The target was a DUF5615 domain-containing protein from Acidobacteriota.

Target sequence: MRVFLDACIDPRVSEAFSDHEVRTAVELGWQRLKDNALVALLQDQFDVLVTADQGFEHQQNLKTLRFGLLILHVQRNKVEFYRPLFGQMQAAVAQVKPGEVIHIYGTSGAPGIMRRA

Starting minibinder sequence: SEEILELVEQKIDPKSNTLKAIISVKSDEELPPKLEIILPFEKSDAKYLSVGQKAEITIVKNGKTKTGTGVITEITYDEKNDKYNVTINVELQ

Predicted structure:
Amino acid sequence: MRVFLDACIDPRVSEAFSDHEVRTAVELGWQRLKDNALVALLQDQFDVLVTADQGFEHQQNLKTLRFGLLILHVQRNKVEFYRPLFGQMQAAVAQVKPGEVIHIYGTSGAPGIMRRA
Amino acid sequence: SEEILELVEQKIDPKSNTLKAIISVKSDEELPPKLEIILPFEKSDAKYLSVGQKAEITIVKNGKTKTGTGVITEITYDEKNDKYNVTINVELQ
Repeated sequence: MRVFLDACIDPRVSEAFSDHEVRTAVELGWQRLKDNALVALLQDQFDVLVTADQGFEHQQNLKTLRFGLLILHVQRNKVEFYRPLFGQMQAAVAQVKPGEVIHIYGTSGAPGIMRRA
Repeated sequence: SEEILELVEQKIDPKSNTLKAIISVKSDEELPPKLEIILPFEKSDAKYLSVGQKAEITIVKNGKTKTGTGVITEITYDEKNDKYNVTINVELQ
């Protein structure tokens, strides 16, 4: 799989995709592209976009995408919060279809309370 | 009964002024259709919240998600931890 790692994600997350071809937005000089221009470039060059930006899902017509979308949800943009999710990321990259969105959620964060009353 | 949740992610949608939060729960029990949650916020985030504000809550449990809507009912300062506790009544969809 050709994996594109969005600029909003800690670039060390590329370690999760050692069995794939991984490129980052910064590495390619694409970090300043507007979303429409970025999507156009991704359509022909990548199979999966990995991002933390939910805006892509809501702003794009998913049916037209020739790549899959992984959205990561973690407490902070540091590799240590992503590392527990690497197995899920690897499975998702192998499974996601063009125009599909897979959400991957961290399970750690600041502690709160839930009451079932 | 009470149980611990983890506040994974939160933001305010500037267009609707809706609090959107993702929480993680490890309990094996089924989620009731109505529940109350208490979320911790830093001062810098809490200043944008008000009682009566709408919330959208995503609950992650056993790798699956459920969504609900709610309203902030209480905002209380916790001096010991220097955080705001934000109480939300949630109705699951």

All structures and effects on binding described here were computed, not measured.

The first design combined L35V and T65I. Binder Leu35 had rested against target Met114, and binder Thr65 against target Tyr105. Predicted affinity decreased sharply, and the starting sequence remained the parent. No reliable complex was obtained. The shorter valine may have fallen short of the methionine, although either mutation could have been responsible.

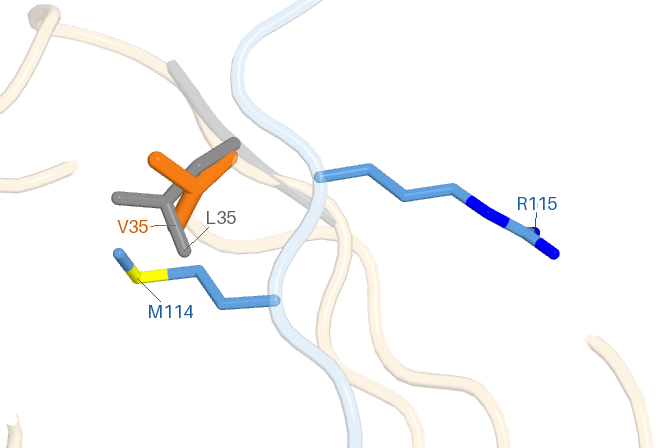
L35V overlaid on the parent pose near target Met114 and Arg115, with the old side chain gray, the new one orange and target residues blue. Here and below, any dashes link polar atoms that lie close in one sampled model; the discussion ignores those that don't recur across predictions.

E6N and V8H altered the binder's first strand, where Glu6 had contacted target Thr107, Ser108 and Gly109, hydrogen bonding to the Gly109 backbone, and Val8 had touched target Gly106 and Thr107. The pair decreased predicted affinity and was discarded. The binding geometry became uncertain, perhaps because asparagine was too short or histidine too polar.

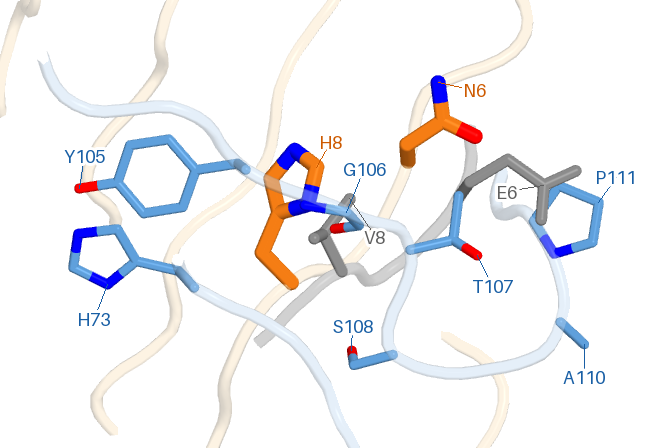
V8H and E6N near target Tyr105, Gly106, Thr107 and Ser108.

The next design carried E9G and I38N. Binder Glu9 had hydrogen bonded to target Gln54 and His73, while binder Ile38 met target Ile113 through both backbone pairing and side-chain contact. A large decrease in predicted affinity followed, with no dependable placement of the binder. Glycine and asparagine both favor strands poorly, so either might have loosened the pairing.

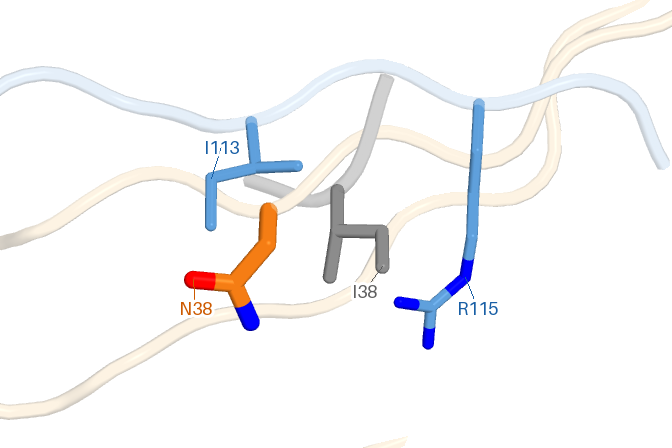
I38N beside target Ile113 and Arg115.

V8E and I38T replaced the binder valine next to target Gly106 and Thr107 and the isoleucine paired with target Ile113. Predicted affinity decreased steeply. The complex was poorly defined, possibly because a charge and a hydroxyl group were costly to bury where hydrocarbon had been.

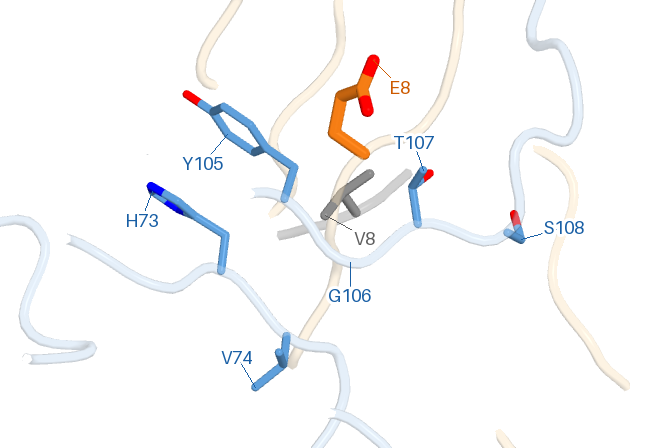
V8E near target His73, Tyr105, Gly106 and Thr107.

In the design with S24R and K83W, binder Ser24 had lain against target Thr107, whereas binder Lys83 had no consistent target contact. This combination greatly decreased predicted affinity. Arginine may have crowded the serine's site, but without a trustworthy model an indirect effect of tryptophan could not be excluded.

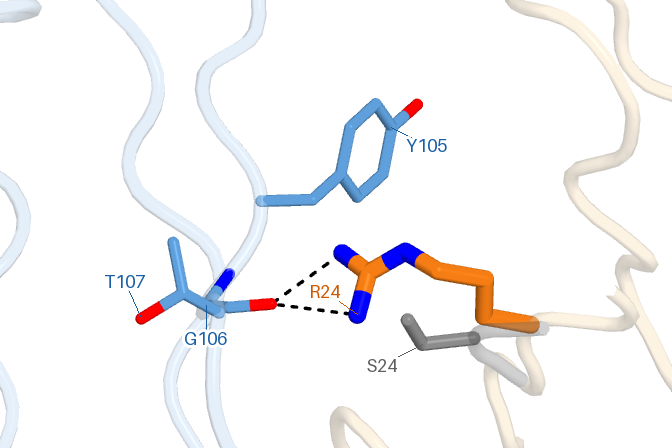
S24R near target Tyr105, Gly106 and Thr107.

E2G and K34P changed two binder loops. Glu2 had contacted target Ile113 and formed a salt bridge with target Arg115, and Lys34 had only grazed target Arg116. Predicted affinity increased, and this design became the parent sequence. Gly2 kept little contact, but Pro34 lay against target Ala117 and shared a backbone hydrogen bond with it. The binder also shifted: its Leu7 reached target Tyr105, and its Val8 backbone bonded to target Tyr105 and Gln88. Meanwhile, binder Glu3 lost its salt bridge to target Arg116 and its side-chain contact with Met114, and binder Glu6 lost its bond to target Gly109. The added backbone pairing plausibly outweighed these losses, though the two mutations were not separated.

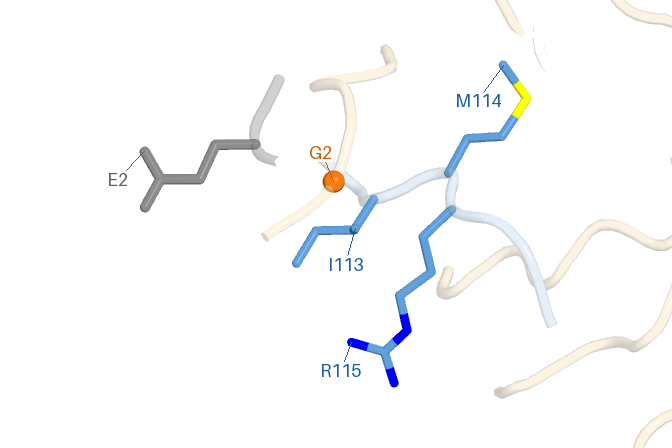
E2G beside target Ile113, Met114 and Arg115.

Q10F was then combined with I38V. Binder Gln10 had paired with the backbone of target His103, touched its ring and hydrogen bonded to target Tyr105; binder Ile38 had paired with target Ile113. Relative to the new parent, predicted affinity decreased markedly, and no credible complex emerged. Phenylalanine could not supply the side-chain hydrogen bond, and valine offered less hydrophobic surface, either of which might have mattered.

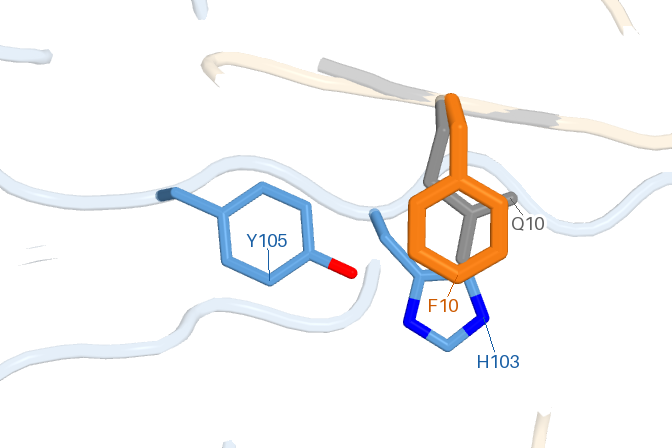
Q10F overlaid on the parent pose beside target His103 and Tyr105.

Another design joined E9A with Y48K. In the parent, binder Glu9 had hydrogen bonded to target Gln88 and touched Ile102, while Tyr48, in the binder's helix, had leaned on and hydrogen bonded to target His58. An increase in predicted affinity made this the parent sequence. Ala9 contacted target Ile104, Lys48 formed a salt bridge with target Glu57, and binder Val8 traded its hydrogen bond to target Gln88 for simple contact. A small nonpolar group near isoleucine and a positive charge near glutamate both seemed well matched, but their separate contributions were unknown.

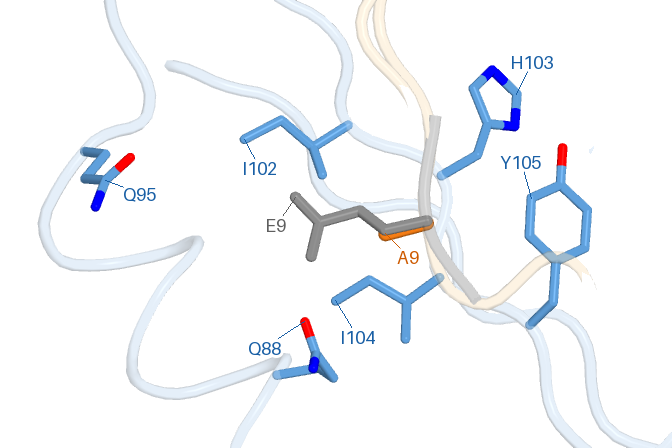
E9A near target Gln88, Ile102 and Ile104.

Q10L and L35Y replaced the binder glutamine that bonded to target His103 and Tyr105 and the leucine resting on target Met114. Predicted affinity showed a large decrease, and the binding mode was unresolved. Loss of the polar group at position 10 or excess bulk at position 35 could have explained this.

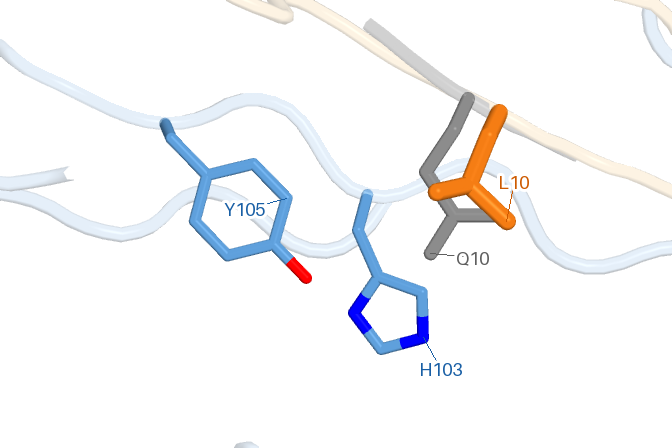
Q10L beside target His103 and Tyr105.

The following design contained L7S and K11E. Binder Leu7 had contacted target Tyr105, and binder Lys11 had run along target Glu100 and Ile102, forming a salt bridge with the former. Together the mutations decreased predicted affinity substantially. No convincing arrangement was found; serine probably covered the tyrosine poorly, and glutamate would have faced a like charge.

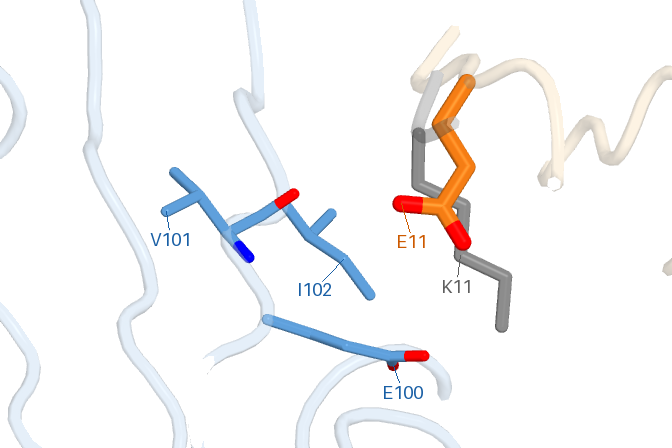
K11E near target Glu100, Val101 and Ile102.

V8T was introduced alone. Binder Val8 had touched target Gln88 while pairing with the backbone of target Tyr105. Predicted affinity decreased sharply, leaving the binder without a well-defined position. Because threonine closely matches valine in shape, polarity was the likely problem, consistent with the earlier histidine and glutamate designs.

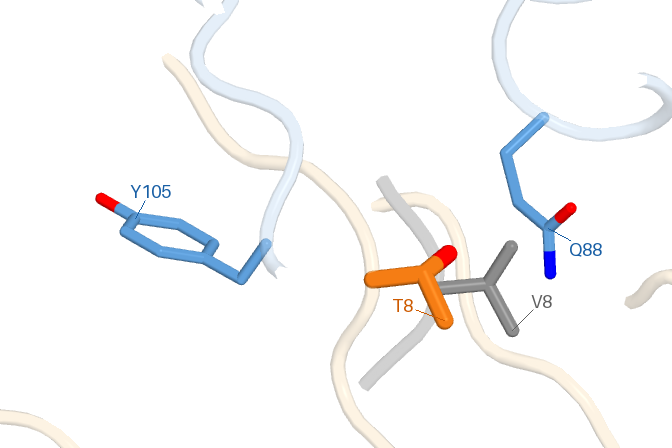
V8T near target Gln88 and Tyr105.

E3K and P40A changed binder Glu3, which had paired with the backbone of target Met114, and binder Pro40, which had sat against target Pro111. The result was a pronounced decrease in predicted affinity and an unreliable model. Lysine may have been repelled by the target's nearby arginines, or alanine may have failed to replace the proline ring.

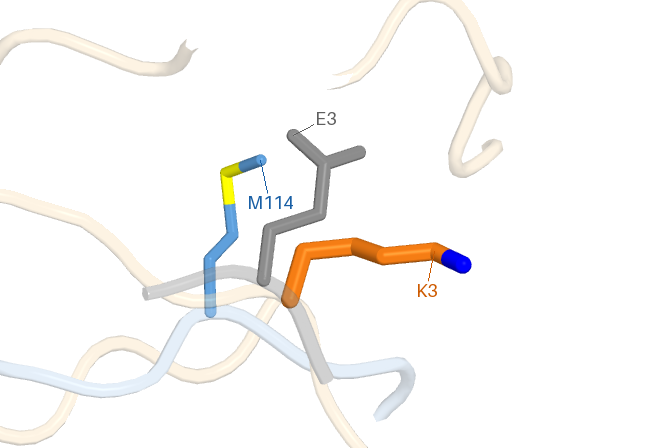
E3K beside target Met114.

The single mutation L35D replaced the binder leucine lying against target Met114. It decreased predicted affinity by a wide margin. Although no contacts could be assigned, a carboxylate probably suited this hydrophobic site poorly. With the valine and tyrosine designs, this suggested a need for a nonpolar side chain of leucine's size.

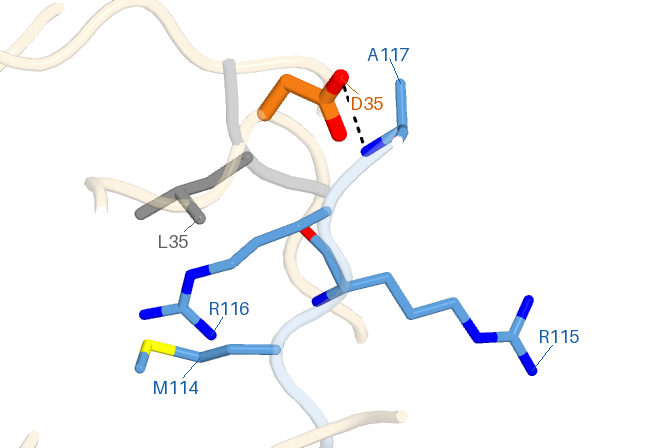
L35D near target Met114, Arg115 and Arg116.

P40V, also made alone, altered the binder residue in contact with target Pro111. Predicted affinity decreased strongly, and the complex could not be modelled with confidence. Since valine is also nonpolar, proline's ring shape or backbone restraint probably mattered, as the alanine design had hinted.

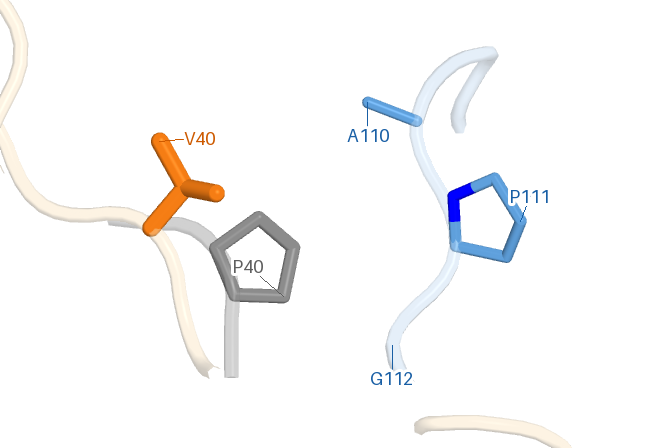
P40V overlaid on the parent pose near target Ala110, Pro111 and Gly112.

The next design carried only E36D. Binder Glu36 had formed both a backbone hydrogen bond and a salt bridge with target Arg115, and had touched target Ala117. A steep decrease in predicted affinity came with an uncertain binding geometry. The charge was unchanged, which pointed to aspartate's shorter reach or weaker preference for strands.

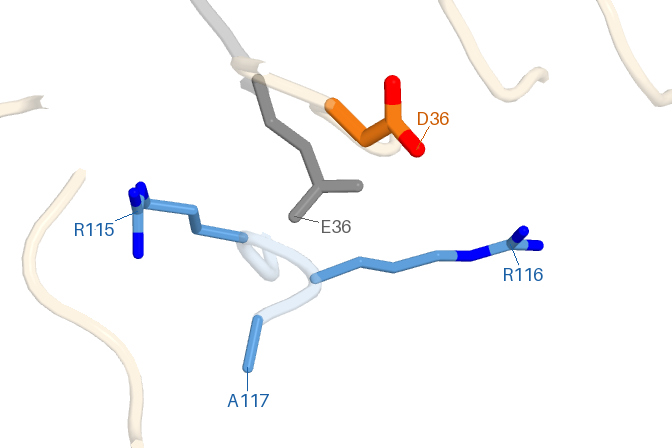
E36D near target Arg115, Arg116 and Ala117.

Q10H alone replaced the binder glutamine that contacted and hydrogen bonded to target His103 and Tyr105. Predicted affinity increased, and the mutation was kept in the parent sequence. His10 preserved all these interactions, and binder Lys48 gained contact with target His58. The nearly unchanged contacts did not fully explain the gain. Histidine may have offered a flat ring to its aromatic neighbors while retaining the hydrogen bond that phenylalanine and leucine could not make.

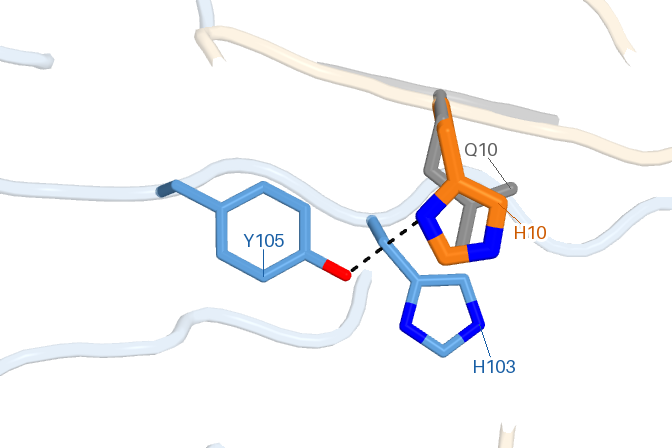
Q10H beside target His103 and Tyr105.

N89L and Q93N lay away from the main contacts: binder Asn89 had only brushed target Ala117, and binder Gln93 had no persistent partner. Predicted affinity was essentially unchanged, and the parent was retained. Leu89 and Asn93 remained just as peripheral, which probably explained the indifference, although binder Lys48 lost its contact with target His58.

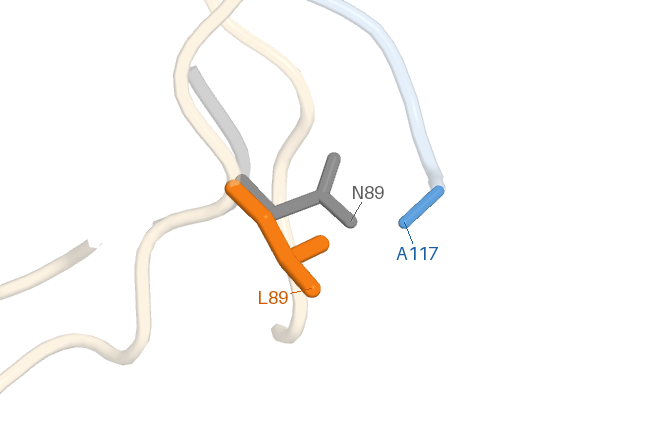
N89L near target Ala117.

The best design carried E2G, E9A, Q10H, K34P and Y48K. Its interface was modelled with confidence, and its predicted affinity was far above that of the starting sequence.

Final sequence: SGEILELVAHKIDPKSNTLKAIISVKSDEELPPPLEIILPFEKSDAKKLSVGQKAEITIVKNGKTKTGTGVITEITYDEKNDKYNVTINVELQ

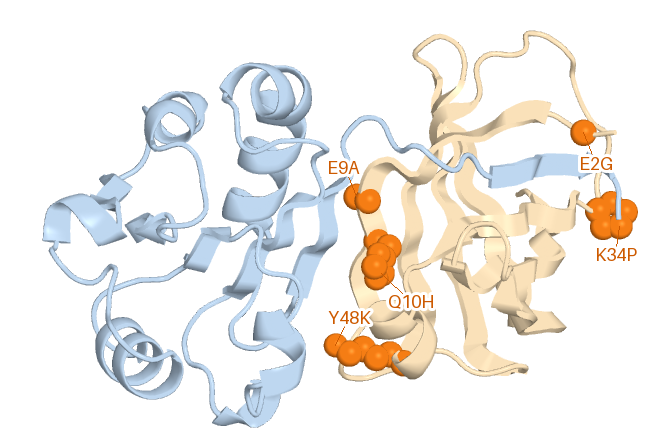
The final complex, with the target pale blue, the binder pale orange and side chains differing from the start shown as orange spheres.

Overall, the predictions favored a binder that paired its backbone with two target strands. Binder positions 8 and 10 bonded to target Tyr105 and His103, while positions 3, 5, 34, 36 and 38 bonded along target Gly112 to Ala117. Hydrophobic binder residues Leu5, Val25, Leu31, Leu35 and Ile37 surrounded target Met114, and Leu7 and Ile38 covered target Tyr105 and Ile113.

Single mutations gave the clearest preferences: nonpolar residues at binder positions 8 and 35, a hydrogen-bonding ring at 10, glutamate over aspartate at 36, and proline at 40. Paired mutations more tentatively supported glycine at 2, alanine at 9, proline at 34, and lysines at 11 and 48 facing target Glu100 and Glu57. The predictions argued against adding polarity to hydrophobic contacts, shortening the side chains that reached target Ile113, Met114 or Arg115, and reversing charges along the paired strands.